A binder for this site must cover a strip of greasy leucine, methionine and alanine side chains while also accommodating the arginines, lysine and exposed loop backbone around it. The site belongs to the mannitol-specific phosphotransferase enzyme IIA component from Helcococcus, and the binder is a helical miniprotein of 78 residues.

Target sequence: MSKISVEKENIFLNLSKVTKEEAIRMAGNKLLEAGYVADGYVESMLYRENIMSTYMGSGVALPHGDRESEQLIIESGIVFLQFKEGIDFGDGNIAEIVIASSGKGNNHLKILASLATLLKRDEILNTFTSSNSVDEIYEILRNNIK

Starting binder: MSAFEKTVDTLRKIVDSNISGELGRIFKEHIKKLAEATSEESRKEQAKKLFEELEKNIDKLSYDAIDLFALAKVLGYN

The two are predicted to dock like this:
């Protein structure tokens, strides 16, 4: 069993377009509310994005904290945000899907690598950007995040 | 410097700073082949190979390797 928390309550579809900062704050505040991270992690996520964007290509960004924020992580989890109109991540990079994550050390790397691997599949990308079903997104994430 | 050249330079810096020994040498060789690629198709091919090597060795990597996955994904699967 994966120790990552994937919960339907952390899947938000059909969100209105906002700025990159607002999207990252929204996702990070949900990690905080779920008890996955401590205070300061949202600011670490914003700082991390400014060092080098967490845009992963193909319409997806994976915001996360920097190395110095590891001690703020309480448990592994993700928050899924769908912005069908797209969020401008800069340099022509538009994200329709923003998945924020928390995790410690190697486990966090494995979460992000699993997401990156899953997102190589066009059928998954199409589902993530077009679905209106929280249950559909939840089942894909639950079955594929290791 | 082009966007591609900047990305390759960033990959080098990450490996040089964070990954030593034989594994570091393996990633540097992949980055060298990526840097030497001259067509978009060969660049994508080499980036995919780097991504696959990162996946193969994930248990030996630390949090600092996150950006290697991100950059390789963008170059190979964008």
């Amino acid at each position: 069993m994966s120790k990552i928390s994937v919960e339907k309550e952390n899947i938000f579809l059909n969100l209105s377009k906002v700025t990159k900062e607002e999207a990252i704050r929204m996702a990070g505040n949900k990690l905080l509310e779920a008890g996955y991270v401590a205070d300061g992690y949202v600011e670490s996520m914003l700082y991390r994005e400014n060092i080098m964007s967490t845009y992963m290509g193909s319409g997806v960004a994976l915001p996360h904290g920097d190395r110095e924020s590891e001690q703020l992580i309480i448990e592994s989890g993700i928050v899924f945000l769908q912005f069908k109109e797209g969020i401008d991540f800069g340099d022509g990079n538009i994200a329709e899907i923003v998945i924020a994550s928390s995790g410690k050390g190697n486990n966090h790397l494995k979460i992000l690598a699993s997401l990156a691997t899953l997102l190589k599949r066009d059928e998954i990308l199409n589902t993530f950007t077009s679905s209106n079903s929280v249950d559909e997104i939840y089942e894909i994430l639950r079955n594929n995040i290791k | 410097m082009s966007a591609f050249e900047k990305t390759v330079d960033t990959l080098r810096k990450i490996v040089d700073s964070n990954i030593s020994g034989e594994l570091g040498r393996i990633f540097k060789e992949h980055i060298k082949k990526l840097a030497e690629a001259t067509s978009e198709e060969s660049r994508k091919e080499q980036a995919k190979k780097l991504f696959e090597e990162l996946e193969k060795n994930i248990d030996k990597l630390s949090y600092d390797a996150i950006d290697l996955f991100a950059l390789a994904k963008v170059l190979g699967y964008n």

Nothing here is measured in a laboratory: the structures are computed, and each effect is judged from how a predicted interface is rated. Every replacement is made in the binder, on the running best, which at first is the starting sequence.

## Design 1: position 51

Phe51→Tyr adds a hydroxyl to a helix 3 ring that rests against target Ala116 and Lys120. Predicted affinity decreases sharply, and no reliable binding arrangement emerges. The hydroxyl may be hard to accommodate in this version of the interface.

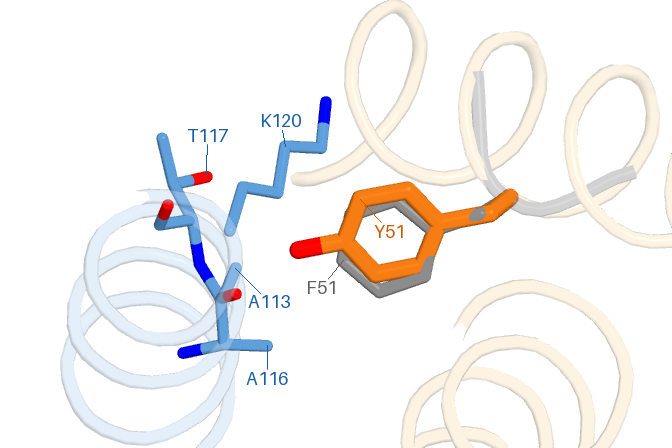
Phe51→Tyr near target Ala116 and Lys120, with the old side chain gray, the new one orange and target residues blue. In every panel, a dashed line is a polar contact in that particular model; some don't hold up in repeat predictions, and the text doesn't count them.

## Design 2: positions 58 and 67

In Ile58→Leu/Asp67→Glu, the isoleucine lies against target Leu109 and Ala113, while the aspartate, on helix 4, pairs with target Arg48 and touches Met52. The design ranks far worse. Its docking is uncertain, and either the altered branching or the longer acid could be responsible.

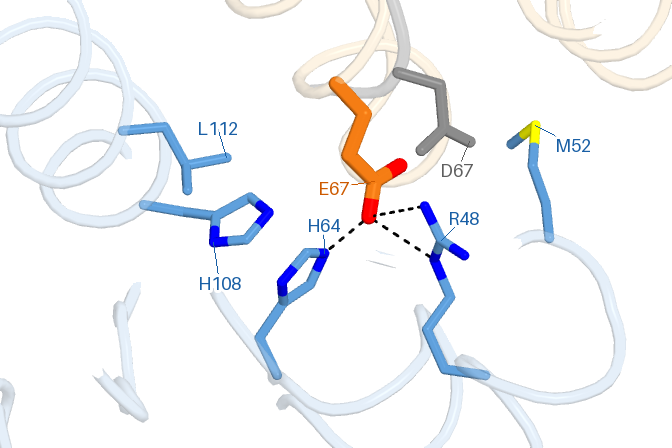
Asp67→Glu beside target Arg48 and Met52.

## Design 3: positions 63 and 77

Tyr63→Gly/Tyr77→Trp changes both ends of helix 4. Tyr63 hydrogen-bonds to the backbone of target Gly65 and contacts Arg67 and His108; Tyr77 touches target Lys120 and bonds through its backbone to Ser58. The modelled interaction gets much weaker, with no dependable placement. Losing the ring at 63 is a plausible cause, though the tryptophan may contribute.

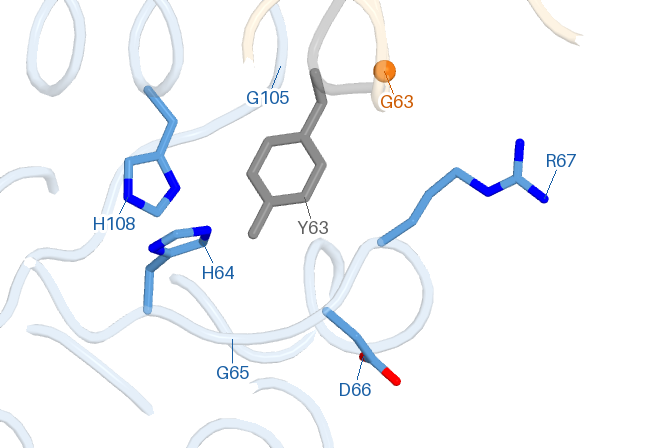
Tyr63→Gly, laid onto the earlier pose, near target Gly65, Arg67 and His108.

## Design 4: position 63

Tyr63→Lys puts a flexible cation in place of the ring that meets target Arg67 and His108. This is predicted to be strongly deleterious. The binder's position is unresolved, but lysine probably lacks the broad packing face needed here, and may be repelled by the arginine.

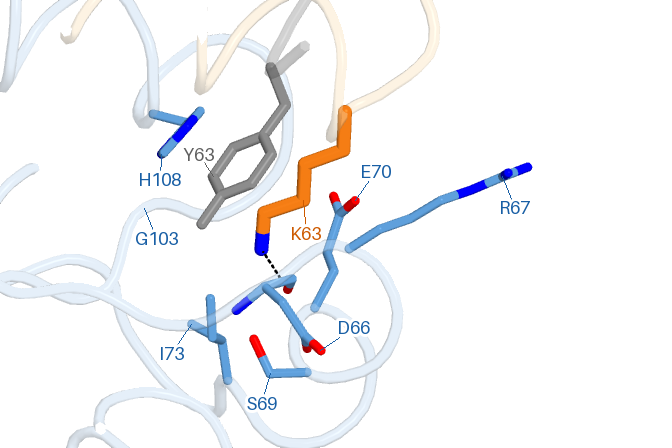
Tyr63→Lys near target Asp66, Arg67 and His108.

## Design 5: positions 58 and 77

Ile58→Tyr/Tyr77→Asn enlarges the residue on target Leu109 and Ala113 and shrinks the one on target Lys120. The pair is expected to reduce affinity greatly. Without a trustworthy complex, crowding at 58 cannot be distinguished from lost packing at 77.

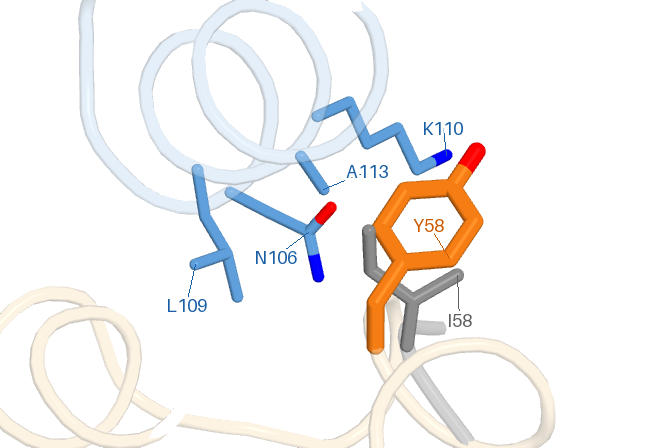
Ile58→Tyr, overlaid on the earlier pose, by target Leu109 and Ala113.

## Design 6: positions 55 and 77

Glu55→Lys/Tyr77→Met alters two neighbours of target Lys120: the glutamate forms a salt bridge with it, besides hydrogen-bonding to target Thr117, and the tyrosine leans on it. Predicted affinity decreases steeply, and the docking is unclear. Setting lysine against lysine is a likely cost, although it is not tested alone.

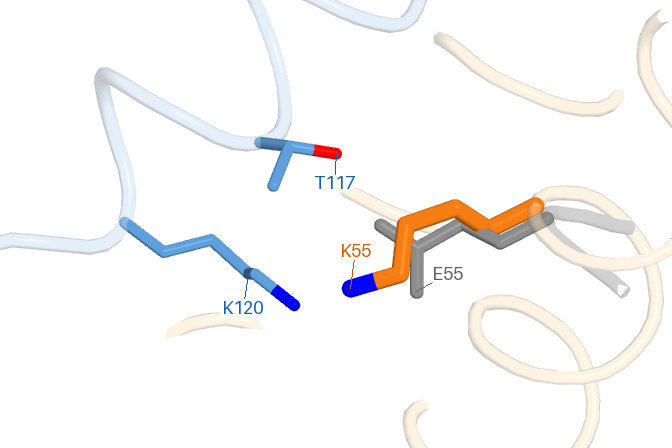
Glu55→Lys, placed on the earlier pose, facing target Thr117 and Lys120.

## Design 7: positions 55 and 65

Glu55→Gln/Ala65→Gln neutralizes the partner of target Lys120 and lengthens a residue that only grazes target Leu109. The result ranks worse and has no well-defined binding mode. Glutamine can hydrogen-bond but cannot form a salt bridge, which may matter at 55; bulk at 65 is another possibility.

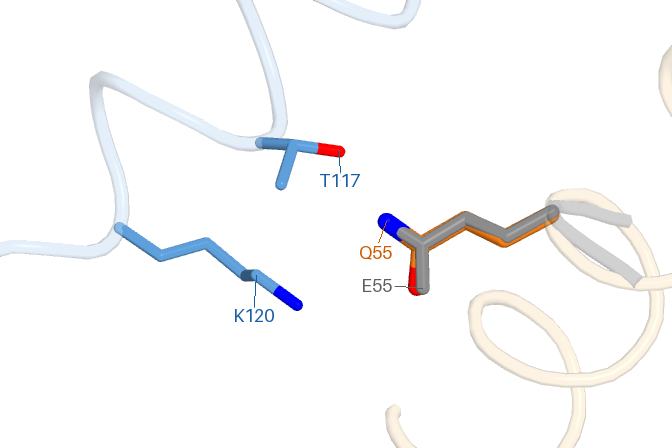
Glu55→Gln, superimposed on the earlier pose, with target Thr117 and Lys120.

## Design 8: position 58

Ile58→Asn makes the side chain on target Leu109 and Ala113 polar. The modelled interaction gets weaker, and the placement becomes uncertain. Presumably an amide gives up water here without finding hydrogen-bond partners in return.

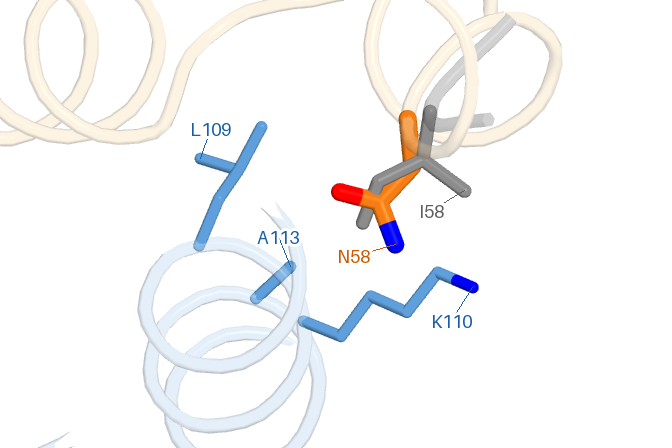
Ile58→Asn, laid onto the earlier pose, near target Leu109 and Ala113.

## Design 9: positions 55 and 66

Glu55→Met/Ile66→Asn removes the acid serving target Thr117 and Lys120, along with the hydrocarbon against target Leu109 and Leu112. A large loss of affinity is predicted. No credible complex is available to inspect, but each replacement seems mismatched: nonpolar beside a charge, polar beside leucines.

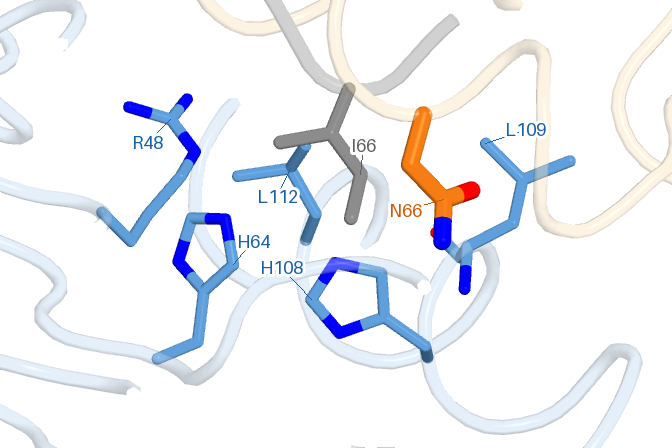
Ile66→Asn among target His108, Leu109 and Leu112.

## Design 10: positions 66 and 78

Ile66→Arg/Asn78→Tyr changes the contact with target Leu109 and Leu112, plus the terminal residue that brushes target Gly57 and Ser58. The design ranks far worse and does not settle into a convincing position. A bulky charge beside leucines is suspect, though the tyrosine's share is unknown.

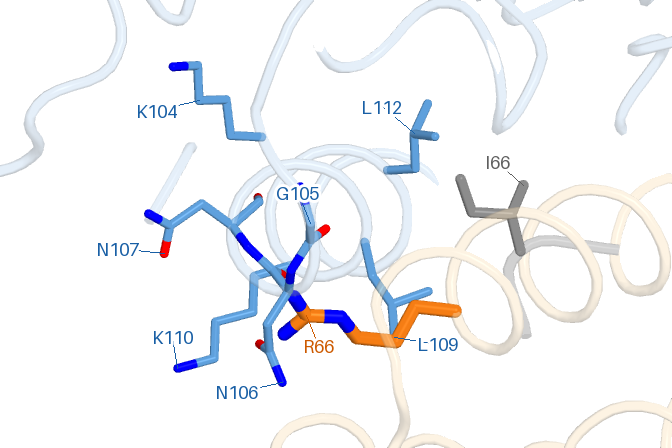
Ile66→Arg, overlaid on the earlier pose, near target Leu109, Lys110 and Leu112.

## Design 11: positions 55 and 67

Glu55→Asp/Asp67→Glu shortens the acid paired with target Lys120 and lengthens the one paired with target Arg48. The exchange is predicted to be highly deleterious, leaving the docking in doubt. Since both charges remain, reach may matter at one or both positions.

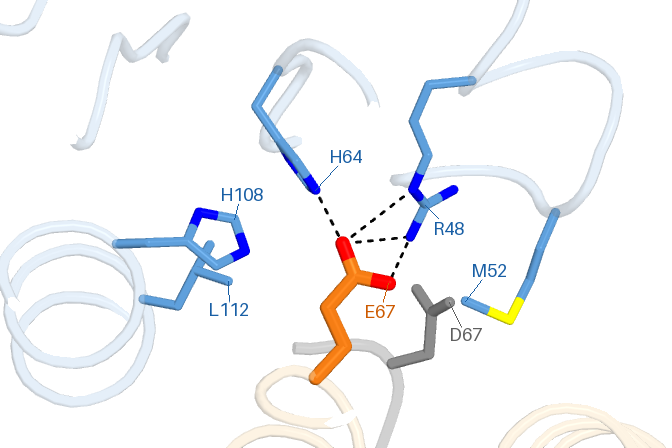
Asp67→Glu with target Arg48, Met52 and His64.

## Design 12: positions 73 and 74

Lys73→Arg/Val74→Ile enlarges two residues touching target Met56; the lysine also bonds to that residue's backbone and contacts target Lys120. Predicted affinity increases, and this becomes the running best.

Arg73 hydrogen-bonds to target Ser58 and the Leu119 backbone and lies against Ala116 and Leu119. Ile74 reaches target Tyr55 as well as Met56. The guanidinium's extra donors and the added hydrocarbon could both help, even though binder Asp59 loses its salt bridge to target Lys110.

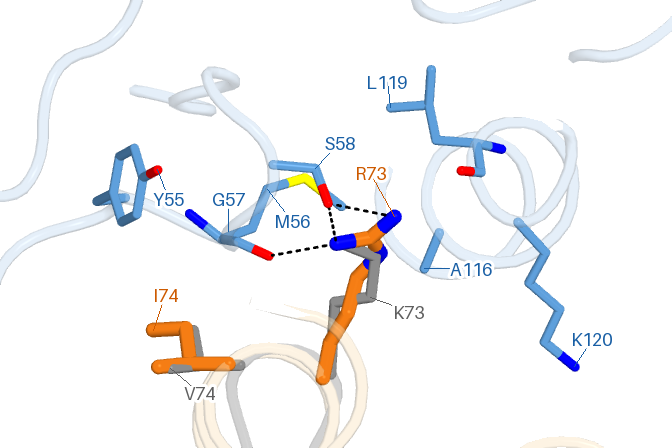
Lys73→Arg/Val74→Ile around target Tyr55, Met56, Ser58 and Leu119.

## Design 13: position 78

Asn78→Asp charges the terminal side chain, at a residue now hydrogen-bonded to the backbone of target Ser58. The modelled interaction gets stronger, so the replacement is kept. Asp78 retains that bond and also rests on target Gly57. A carboxylate may be the better acceptor for this loop.

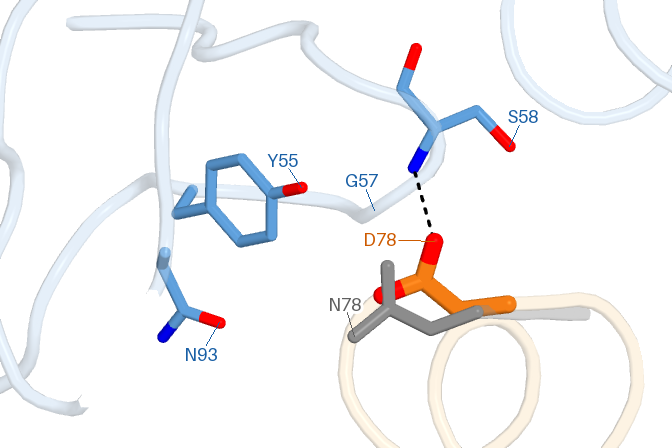
Asn78→Asp at target Gly57 and Ser58.

## Design 14: positions 51 and 70

Phe51→Tyr/Ala70→Leu modifies the ring on target Ala116 and Lys120 and enlarges the alanine on target Met56. The pair is predicted to be neutral and is not carried forward.

Leu70 spreads across target Met52, Thr54, Met56 and Leu112, whereas Tyr51 only skims the surface. A gain may offset a loss, or this running best may tolerate Tyr51 better than the starting binder does.

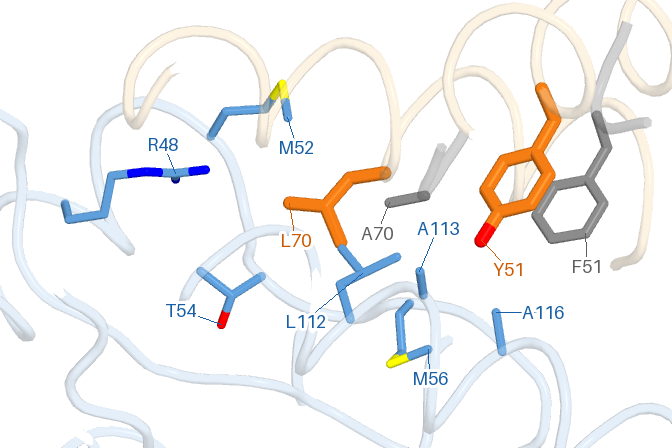
Phe51→Tyr/Ala70→Leu near target Met52, Met56, Leu112 and Ala116.

## Design 15: position 66

Ile66→Asn, this time alone, replaces a side chain that now contacts target His64, His108, Leu109 and Leu112. Predicted affinity decreases markedly. Asn66 hydrogen-bonds to target Arg48 but keeps only Leu112 of the former partners. One new bond probably cannot repay the cost of burying an amide here.

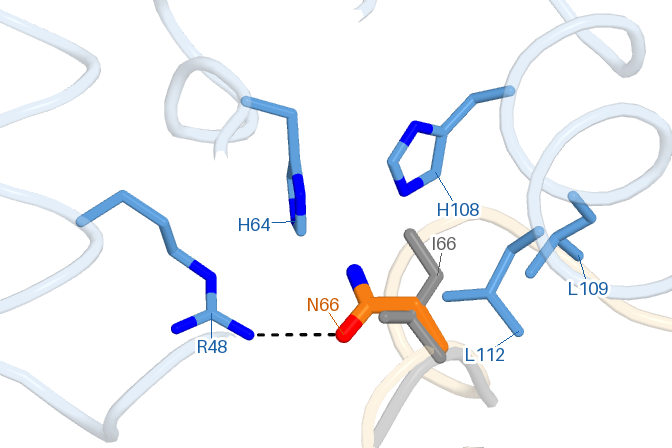
Ile66→Asn between target Arg48, Leu109 and Leu112.

## Design 16: positions 10 and 66

Thr10→Glu/Ile66→Gly changes a helix 1 residue touching target Met52 and deletes the side chain against the target's His64, His108, Leu109 and Leu112. The design ranks better and takes over as the running best.

Glu10 still touches Met52, and Gly66 has little contact with the leucines. Elsewhere, binder Phe51 gains target Thr117 and binder Leu71 gains target Met52, while some other contacts disappear. The contacts do not clearly explain the result. Glycine, which buries no polar side chain, may let the helix resettle, but neither replacement is isolated.

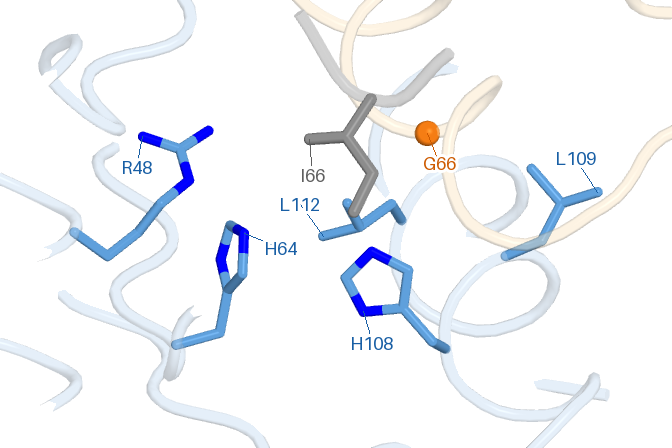
Ile66→Gly opposite target His108, Leu109 and Leu112.

## Design 17: positions 63 and 64

Tyr63→Trp/Asp64→Glu enlarges two partners of target Arg67. The tyrosine bonds to its backbone and lies against it and target His108, while the aspartate forms a salt bridge with it. Together the replacements are expected to enhance affinity, and both are retained.

Trp63 covers target His64, Asp66, Arg67 and His108, with a backbone hydrogen bond to His108, and Glu64 preserves the salt bridge. The broader ring is a plausible reason, though the longer acid may also contribute.

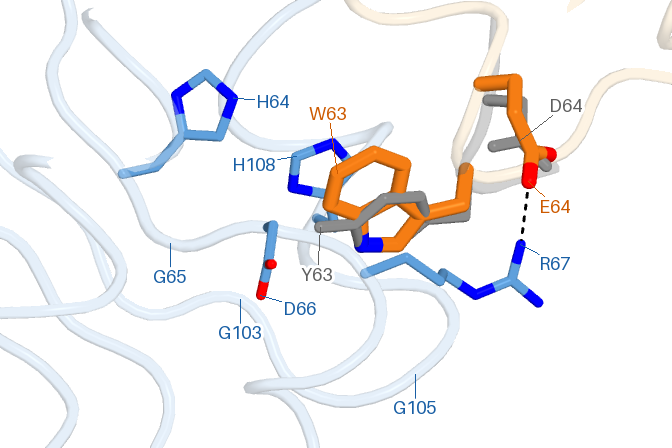
Tyr63→Trp/Asp64→Glu beside target His64, Asp66, Arg67 and His108.

## Design 18: positions 64 and 65

Glu64→Ser/Ala65→Gly trims the acid paired with target Arg67 and the methyl group now resting on target Leu109. The modelled interaction gets far weaker. Ser64 finds no lasting partner, Gly65 scarcely reaches Leu109, and binder Trp63 loses target His64. The missing salt bridge may be to blame, as may a looser helix with consecutive glycines.

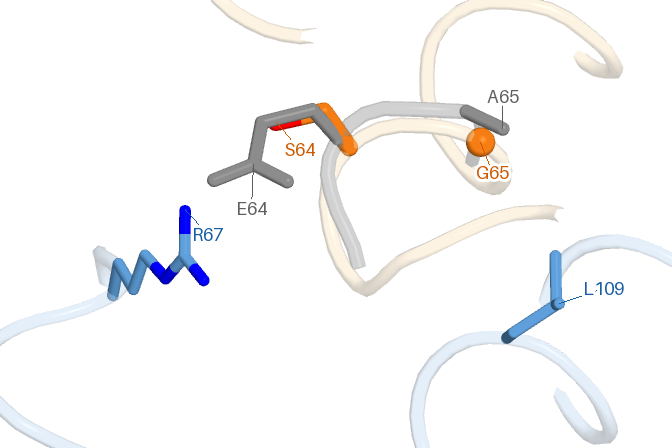
Glu64→Ser/Ala65→Gly facing target Arg67 and Leu109.

## What the target wants

The overall best is Design 17, which carries Thr10→Glu/Tyr63→Trp/Asp64→Glu/Ile66→Gly/Lys73→Arg/Val74→Ile/Asn78→Asp. It ranks far better than the start, and its interface is predicted with confidence.

Final binder: MSAFEKTVDELRKIVDSNISGELGRIFKEHIKKLAEATSEESRKEQAKKLFEELEKNIDKLSWEAGDLFALARILGYD

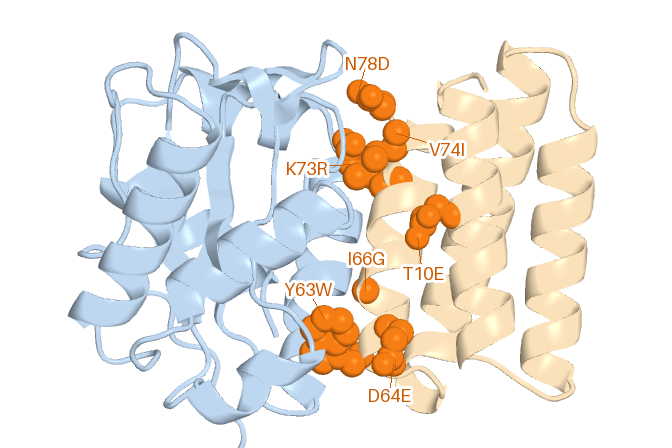
The final complex, with the target pale blue, the binder pale orange and side chains that differ from the start as orange spheres.

The predictions favor nonpolar binder side chains along the target's greasy strip: Phe51 on Ala116, Ile58, Ala65 and Phe69 on Leu109, Leu71 on Met52, and Ile74 on Met56. They also favor a large aromatic at binder position 63, against target Arg67 and His108.

Around the rim, the preferred design pairs binder Glu55, Glu64 and Asp67 with target Lys120, Arg67 and Arg48, respectively. Binder Arg73 and Asp78 hydrogen-bond to the target loop at Ser58, and binder Tyr77 rests on target Lys120. Apart from Asp78, most of these preferences rest on paired replacements or modelled contacts.

The clearest things to avoid in the binder are asparagine at 58 or 66 and lysine at 63; tyrosine at 51 is at best neutral in the settings tried. Removing the rim acids, or altering their length at 55 and 67, also accompanies lower predicted affinity. Position 66 need not be filled: alongside Glu10, the predictions accept having no side chain there at all.